# Changes to a nanobody against a DUF7768 domain-containing protein

The target was a DUF7768 domain-containing protein from Actinomycetes.

Target sequence: MHPAEALFDTKPLVFTAHAAESAYLRERICAFVLGEGAVPVNPFMSLGYFLYGLAEKDLIRSANNNLVMRCDELWVFGERSDGVDVEVSFAQNSGIPIRWFEMDHYGEAITERAEPRSQPTSPLRPEI

Starting nanobody, numbered sequentially along the chain: QVQLQESGGGLVQPGGSLRLSCIASGRTLYLRIVGWFRQVPGKERTFVSGILWRLGETYYVNSVKGRFTISRDRAKNTVYLQMNSLKPEDTAVYYCAAKSSRDDGVYWGQGTQVTVSS

Co-folded model of the target and the binder:
């Protein structure tokens, strides 16, 4: 096989965007992506918790954006947050397709849904 | 579901040029890779050139480097193969191929004949 022909054998690379409070589900999210036939890139696996201060926050944010840019798609899990919205805006501006997923508290039911509103306006939304 | 339609093939003398086009339709938002393969009767289909749909990086088999140029126009969902300095060994059916992020398989066009003869 010619090395360049191998590009047609690759699986899509998928950035897994989720709020920081959902990071406890990161392994389940990544397993879901693998089961869908794609390769996950999860920011809390690689750059989580701002590397506990071992690098400047601006460098970490820049690295995160670089990861998003290199992915074939952005998949958003759970509710939007300010951090997720930055990644969504970057993907939209870069022409990266976005898929939206809801998940239960335990990450056992992950289902695709339509794009949610960018700013939930209900004051009655439950807080966990 | 992506449909590919090639055009631009034909008969040309050695040293001549042709420009192949491939128009993609359907779920084109999810295209990852588009490229060209070619096939001589009785032989396997072989890679010629490819382009990453979004990022625009290009790839070529060594036998066509410097002579063929792949490009794409994302607004028109079209991939081009500019073939210059054509040689008789370039004679083949040329197929457009696409890989989507939503499928495991490769989408193929119907093929367009390129014949280089004196």
């Amino acid at each position: 096989m010619h090395p360049a022909e191998a590009l047609f054998d690759t699986k899509p690379l998928v950035f897994t965007a989720h709020a920081a409070e959902s990071a406890y589900l990161r392994e389940r999210i990544c397993a879901f992506v693998l089961g869908e036939g794609a390769v996950p890139v999860n920011p809390f696996m690689s750059l989580g918790y701002f590397l506990y201060g071992l690098a400047e926050k601006d460098l970490i944010r820049s690295a995160n954006n670089n990861l998003v840019m290199r992915c074939d798609e952005l998949w958003v899990f759970g509710e939007r947050s300010d951090g997720v919205d930055v990644e969504v805006s970057f993907a939209q501006n870069s022409g990266i397709p976005i898929r939206w997923f809801e998940m239960d508290h335990y990450g056992e039911a992950i289902t695709e849904r339509a794009e949610p509103r960018s700013q939930p306006t209900s004051p009655l939304r439950p807080e966990i | 579901q992506v449909q590919l339609q090639e055009s631009g093939g034909g008969l040309v003398q050695p040293g001549g040029s042709l420009r192949l086009s491939c128009i993609a339709s359907g779920r084109t938002l999810y295209l990852r890779i588009v490229g060209w393969f070619r096939q001589v009767p009785g032989k396997e289909r072989t890679f010629v050139s490819g382009i990453l749909w979004r990022l625009g990086e290009t790839y070529y088999v060594n036998s066509v480097k410097g002579r063929f140029t792949i490009s794409r126009d994302r607004a028109k969902n079209t991939v081009y193969l500019q073939m210059n300095s054509l040689k008789p060994e370039d004679t083949a059916v040329y197929y457009c191929a696409a890989k989507s992020s939503r499928d495991d398989g490769v989408y193929w066009g119907q093929g367009t004949q390129v014949t280089v003869s004196s």

No experiment stands behind these structures or binding outcomes; all are predictions.

## R32Q and I33L

Both changes lay in the binder's CDR1. R32 had hydrogen-bonded to target T10 and the K11 backbone, rested against P12 and formed a salt bridge with D72, while binder I33 touched target L7 and F8. In predicted binding, the pair was a large step backward from the starting sequence, which remained the parent. No reliable pose emerged. Losing arginine's charge and reach may have mattered, but neither change was tested alone.

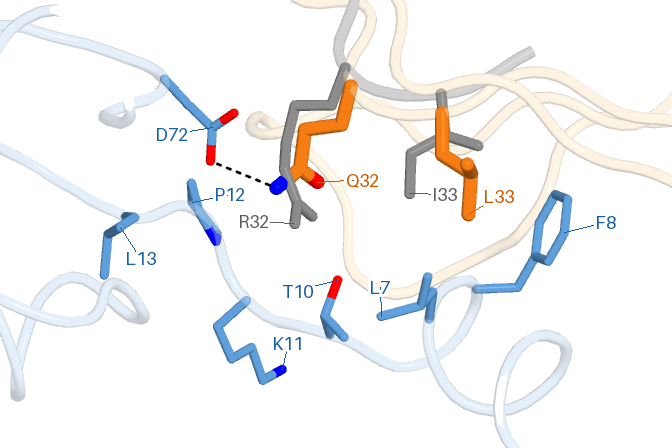
R32Q and I33L near target L7, F8, T10, K11, P12 and D72, with old side chains gray, new ones orange and target residues blue. The close-ups each come from a single predicted structure, whose polar contacts are dashed; the text goes by what most predictions agree on, which may be fewer bonds.

## Y59R and K99R

In CDR2, Y59 had lain against target A4 and L7. In CDR3, K99 had touched target F8 and hydrogen-bonded to its backbone. Modelled binding under these changes was greatly improved, and the variant became the parent sequence.

Both arginines kept their predecessors' partners. Binder R102 gained packing against target E73, while binder L29 loosened from target P97 and binder R32 lost its salt bridge and its bond to the target K11 backbone. These contacts did not explain the gain.

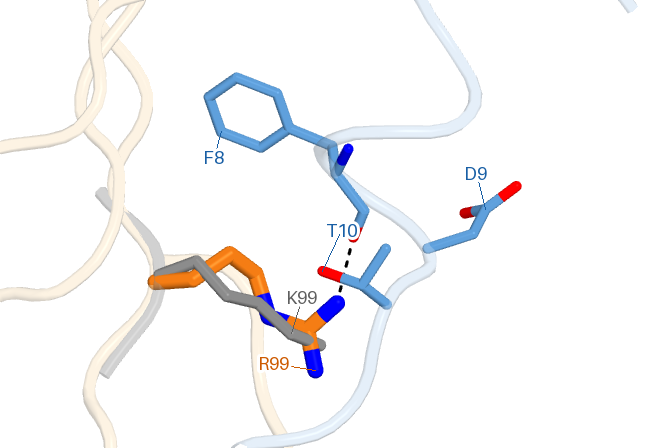
K99R beside target F8, D9 and T10.

## S100T

S100, in CDR3, had made no lasting contact with the target. Placed in the parent sequence, S100T shifted predicted binding favorably and was kept. The threonine only grazed target P12, so its branched side chain may have helped by steadying the loop.

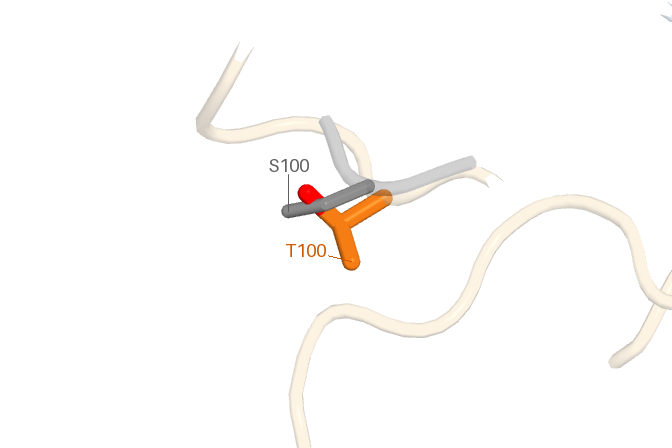
S100T, with no target residue near enough to be drawn.

## Y30I and L55F

Y30 in CDR1 had rested on target P97, and L55 in CDR2 had brushed target M69 and R70. The predictions suggested that these changes may make the binder far less potent than the parent sequence, and they were dropped. The complex could not be modelled with confidence. Removing a ring from the proline or crowding position 55 could have been responsible.

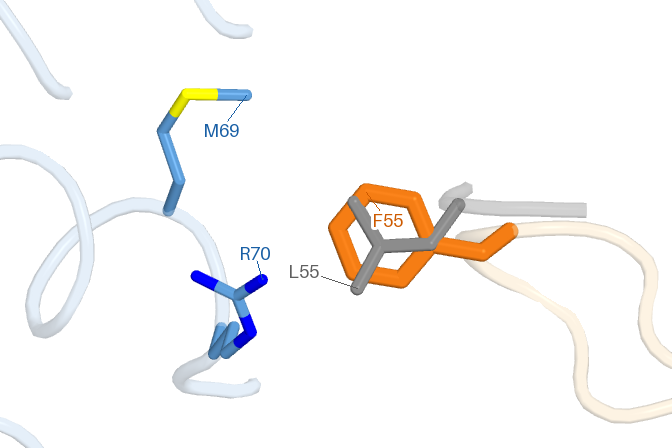
L55F beside target M69 and R70.

## R32K and T100V

Binder R32 had hydrogen-bonded to the side chain and backbone of target T10 and leaned on P12 and D72; binder T100 had grazed that same proline. In computed binding, the variant fell far behind the parent sequence. Its placement was uncertain. Lysine keeps the charge but lacks arginine's flat array of hydrogen-bond donors, a plausible cause that could not be separated from T100V.

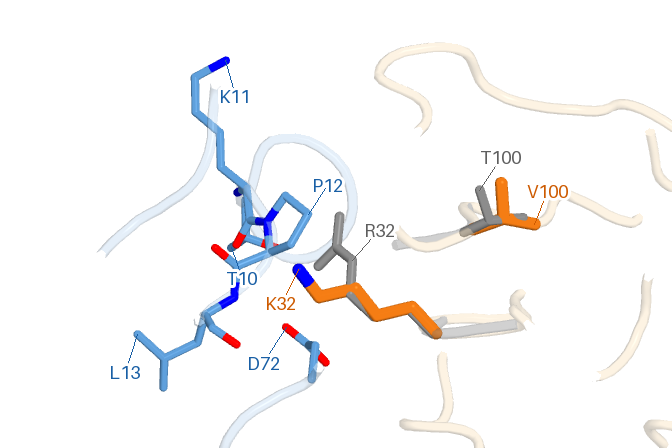
R32K and T100V laid onto the parent's pose, near target T10, P12 and D72.

## R102K

R102 in CDR3 had formed a salt bridge with target E73 and lain against both that residue and target R99, despite the latter's like charge. Predicted binding under R102K was severely impaired.

The lysine lost the salt bridge and the packing but stayed near target R99. New contacts from binder L52 and V61 to target L7 and H2, respectively, did not make up for it. Arginine's longer reach and broad tip probably let it engage E73 well enough to offset the neighboring repulsion.

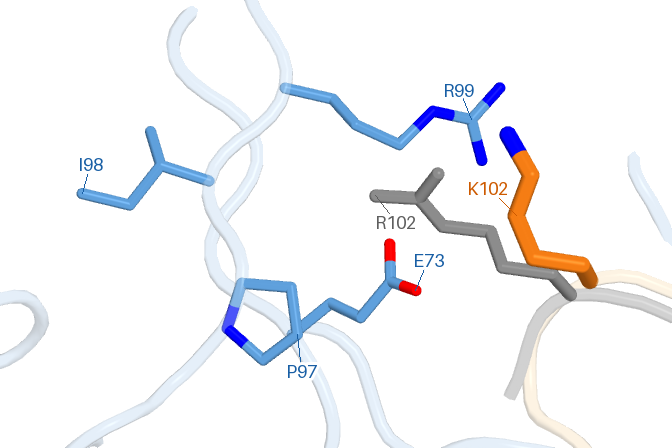
R102K beside target E73, P97, I98 and R99.

## I33V and R102S

Binder I33 had touched target L7 and F8, and binder R102 had paired with target E73. Introduced into the parent sequence, the changes shifted modelled binding sharply for the worse. No dependable pose remained. Serine cannot form the salt bridge, which fits the R102K result, though the smaller valine may also have loosened the hydrophobic packing.

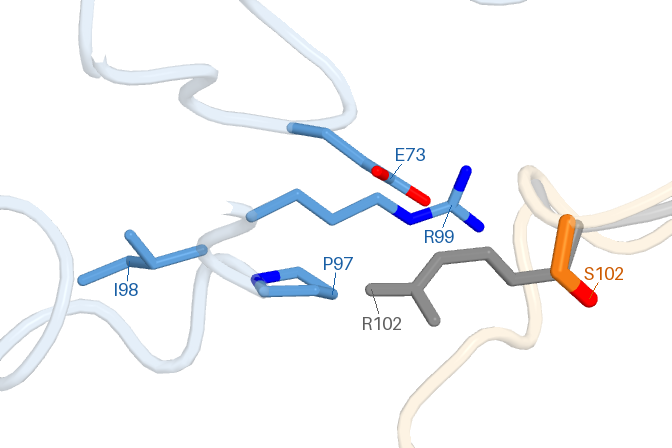
R102S beside target E73, P97, I98 and R99.

## Y30F

This change removed only the hydroxyl from binder Y30, which had sat against target P97. By prediction, it may leave the binder much less potent than the parent sequence. No trustworthy pose was found. An aromatic ring alone was apparently insufficient, although the parent's contacts showed no hydrogen bond to the target that would explain the hydroxyl's importance.

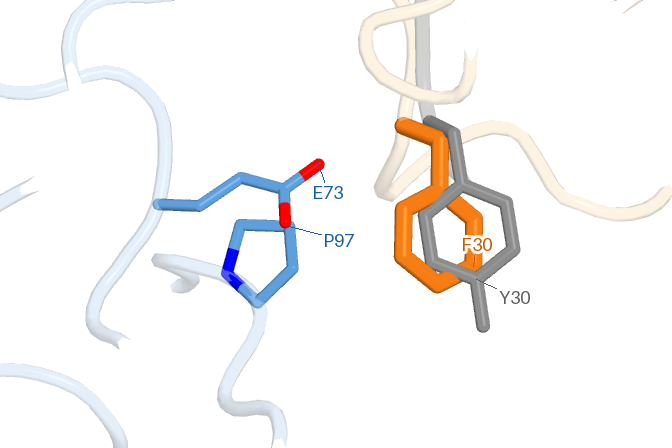
Y30F beside target E73 and P97.

## R54T and E57Y

In CDR2, R54 had hydrogen-bonded to the backbone of target M69 and C71 and touched I96, while binder E57 formed a salt bridge with target R70. For predicted binding, the pair was a major setback from the parent sequence. The binder could not be placed reliably. Threonine was probably too short to reach that backbone, and tyrosine lacked the charge to pair with R70; either loss could have contributed.

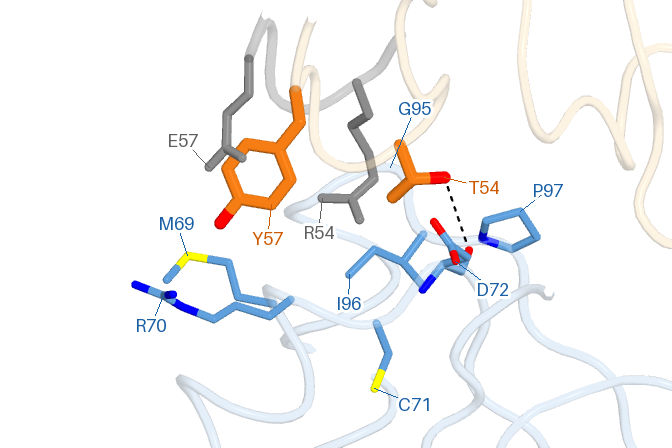
R54T and E57Y near target M69, R70, C71 and I96.

## G35S and R54S

G35 in CDR1 had lightly touched target F8, and binder R54 had held the backbone of target M69 and C71. Computed binding was badly impaired, and no convincing pose resulted. A short side chain at 54 was again a likely cause, though serine at 35 might also have crowded F8.

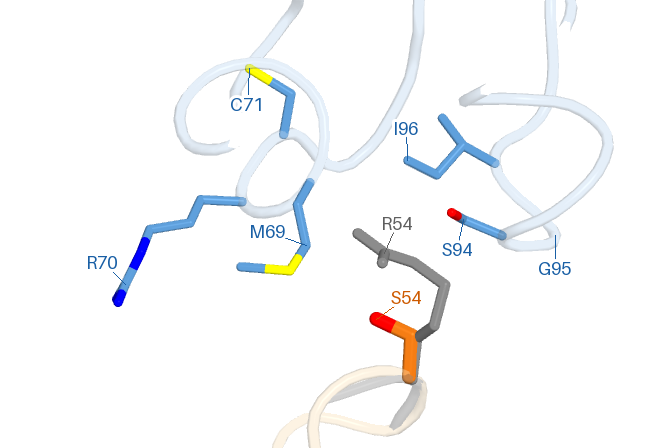
R54S laid onto the parent's pose, near target M69, C71 and I96.

## R32G and R54L

These changes replaced the binder arginines that had hydrogen-bonded to target T10 and to target M69 and C71. In the parent sequence, they moved predicted binding strongly in the unfavorable direction. The bound arrangement was left unresolved. Neither glycine nor leucine has a side-chain donor, so both polar anchors were presumably lost.

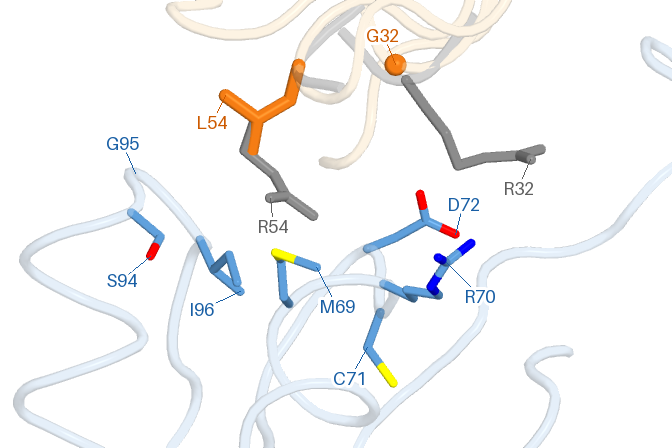
R54L and R32G laid onto the parent's pose, near target M69, C71, D72 and I96.

## R54Q and V106L

Binder R54 had spanned target M69, C71 and I96, while V106 in CDR3 only skimmed target F8. Modelling indicated that the pair may render the binder far less potent than the parent sequence.

Q54 hydrogen-bonded to the target G95 backbone in place of arginine's partners. Binder L106 settled against target F8, and binder L55 against target R70. The added packing seemingly could not replace arginine's backbone bonds, although harm from V106L was not excluded.

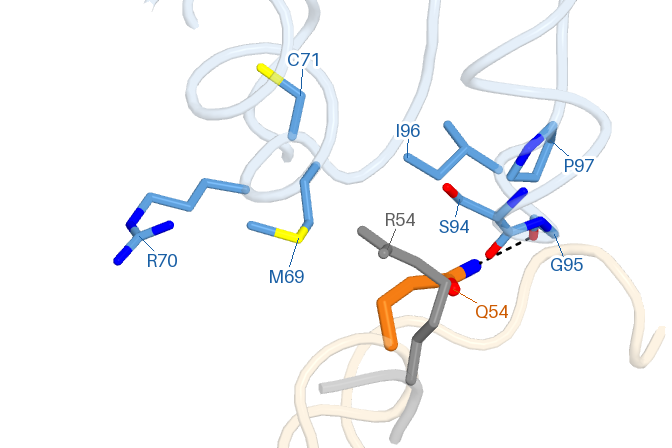
R54Q beside target M69, C71, G95 and I96.

## L29F and R99K

L29 in CDR1 had made only glancing contact with target P97. Binder R99, here returned to lysine, had touched target F8 and bonded to its backbone. In terms of predicted binding, the variant was an improvement, and it became the parent sequence.

F29 lay against target G95 and P97, while K99 kept the F8 contacts. Aromatic rings suit the exposed surfaces of glycine and proline, which offered a possible reason, but neither change was isolated.

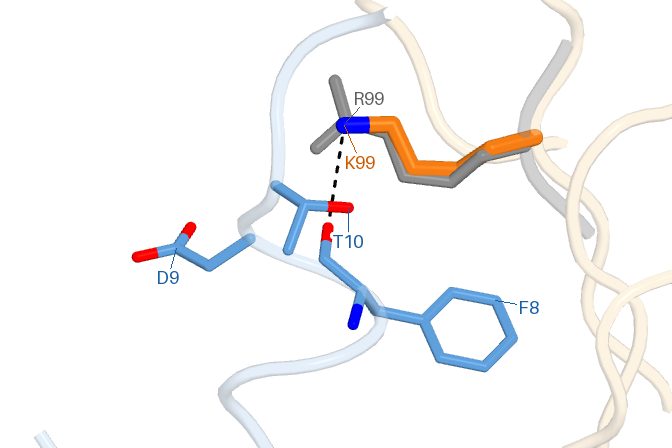
R99K beside target F8, D9 and T10.

## S101K and R102N

Both CDR3 residues had engaged target E73, S101 through a hydrogen bond and R102 through a salt bridge. Expected binding under these changes was greatly weakened, and they were not kept. No pose was credible enough to inspect. A positive charge moved one position along apparently could not stand in for the original arrangement around E73.

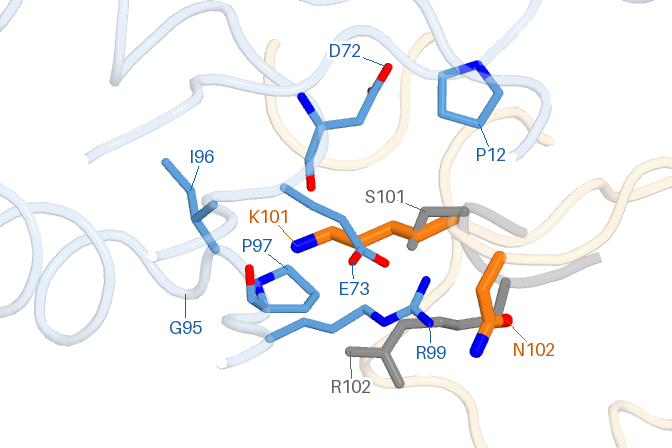
S101K and R102N laid onto the parent's pose, near target P12, E73 and R99.

## D104P and V106I

Neither D104 nor V106, both in CDR3, had held a persistent target contact in this parent sequence. Together the changes left predicted binding about where it was and were not carried forward. P104 still had no steady partner, while I106 reached target F8. This end of the loop appeared tolerant, and the added packing brought no evident benefit.

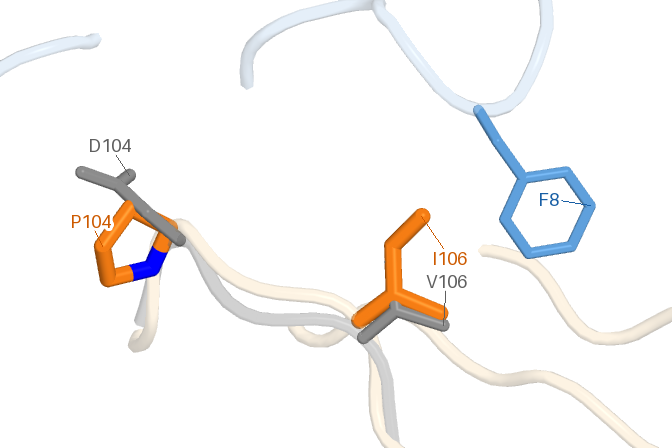
V106I and D104P with target F8.

## R59Y and D104P

Binder R59 had only brushed target A4 and L7, and binder D104 had lacked a stable partner. According to the predictions, the variant may be about as potent as the parent sequence, which stayed in place.

Y59 rested on target A4 and L7, and binder P104 remained unengaged. Binder R32 regained its salt bridge with target D72, and binder N62 hydrogen-bonded to target H2. Arginine at 59 thus seemed dispensable in this background, leaving the earlier gain from Y59R and K99R unexplained.

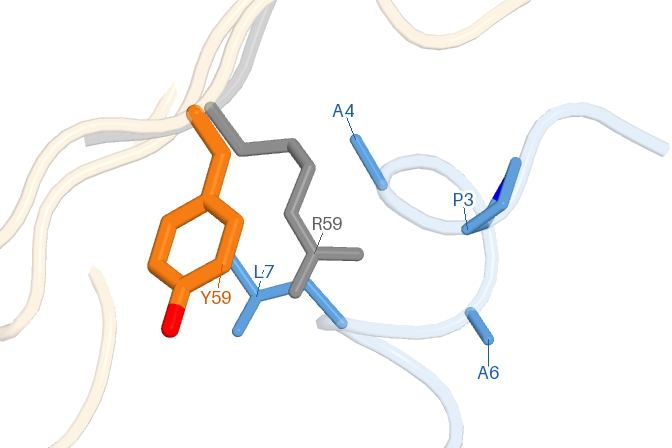
R59Y beside target P3, A4, A6 and L7.

## R32E

This change reversed the charge of binder R32, which had hydrogen-bonded to target T10 and lain against P12 and D72. In modelled binding, it was a long step back from the parent sequence. No secure pose was obtained. Glutamate cannot donate arginine's hydrogen bonds and would probably be repelled by target D72.

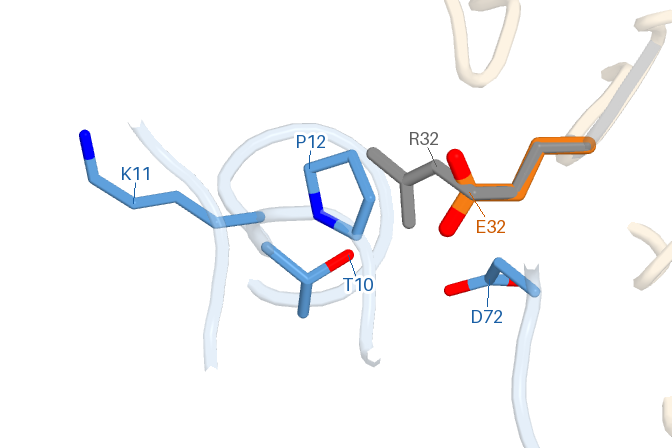
R32E laid onto the parent's pose, near target T10, K11, P12 and D72.

## F29R and A97S

Binder F29 had covered target G95 and P97, and A97 in CDR3 had touched target F8. Predicted binding under the pair was heavily impaired, so the parent sequence stood. The binder's position was indeterminate. Both changes put polar groups into nonpolar contacts, and either may have caused the loss.

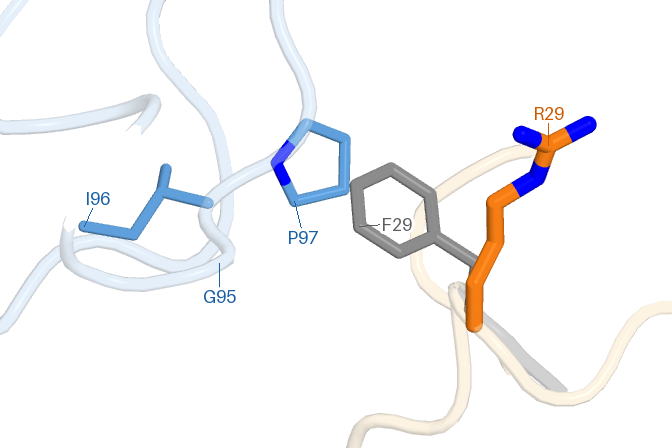
F29R laid onto the parent's pose, near target G95, I96 and P97.

## L29F, Y59R and S100T together

The best design carried L29F, Y59R and S100T, with position 99 back at its original lysine. Its predicted binding was far better than that of the start, and its interface was modelled with confidence.

Final sequence: QVQLQESGGGLVQPGGSLRLSCIASGRTFYLRIVGWFRQVPGKERTFVSGILWRLGETRYVNSVKGRFTISRDRAKNTVYLQMNSLKPEDTAVYYCAAKTSRDDGVYWGQGTQVTVSS

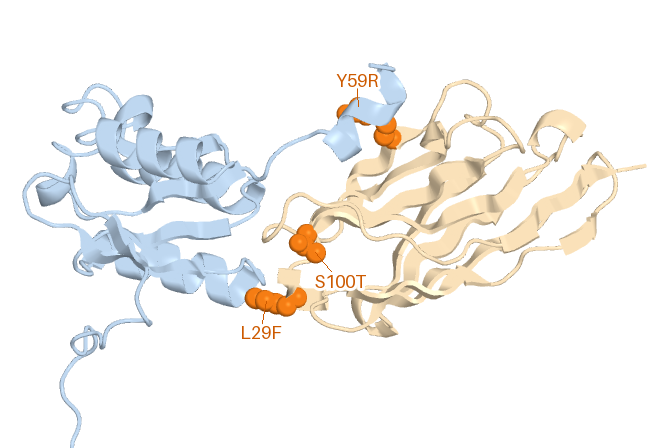
The whole final complex, with the target pale blue, the binder pale orange and the side chains changed by L29F, Y59R and S100T as orange spheres.

The predictions favored arginine at three binder positions: 32 to hydrogen-bond to target T10 beside D72, 54 to reach the backbone of target M69 and C71, and 102 to pair with target E73 alongside binder S101. Single changes supported this at 32 and 102, whereas 54 was only ever changed with another position.

They also favored nonpolar packing on two target patches. Target F8 and its helix were met by binder I33, F37, F47 and A97, with lysine or arginine at binder 99 bonding to the F8 backbone. Target P97 was covered by binder F29 and Y30, and phenylalanine could not replace that tyrosine. Threonine was preferred to serine at binder 100, while positions 59, 104 and 106 allowed some latitude.

On these predictions, a binder should avoid shortening or neutralizing the three arginines, reversing the charge beside target D72, or treating lysine as a substitute at target E73. More tentatively, it should keep polar side chains out of positions 29 and 97.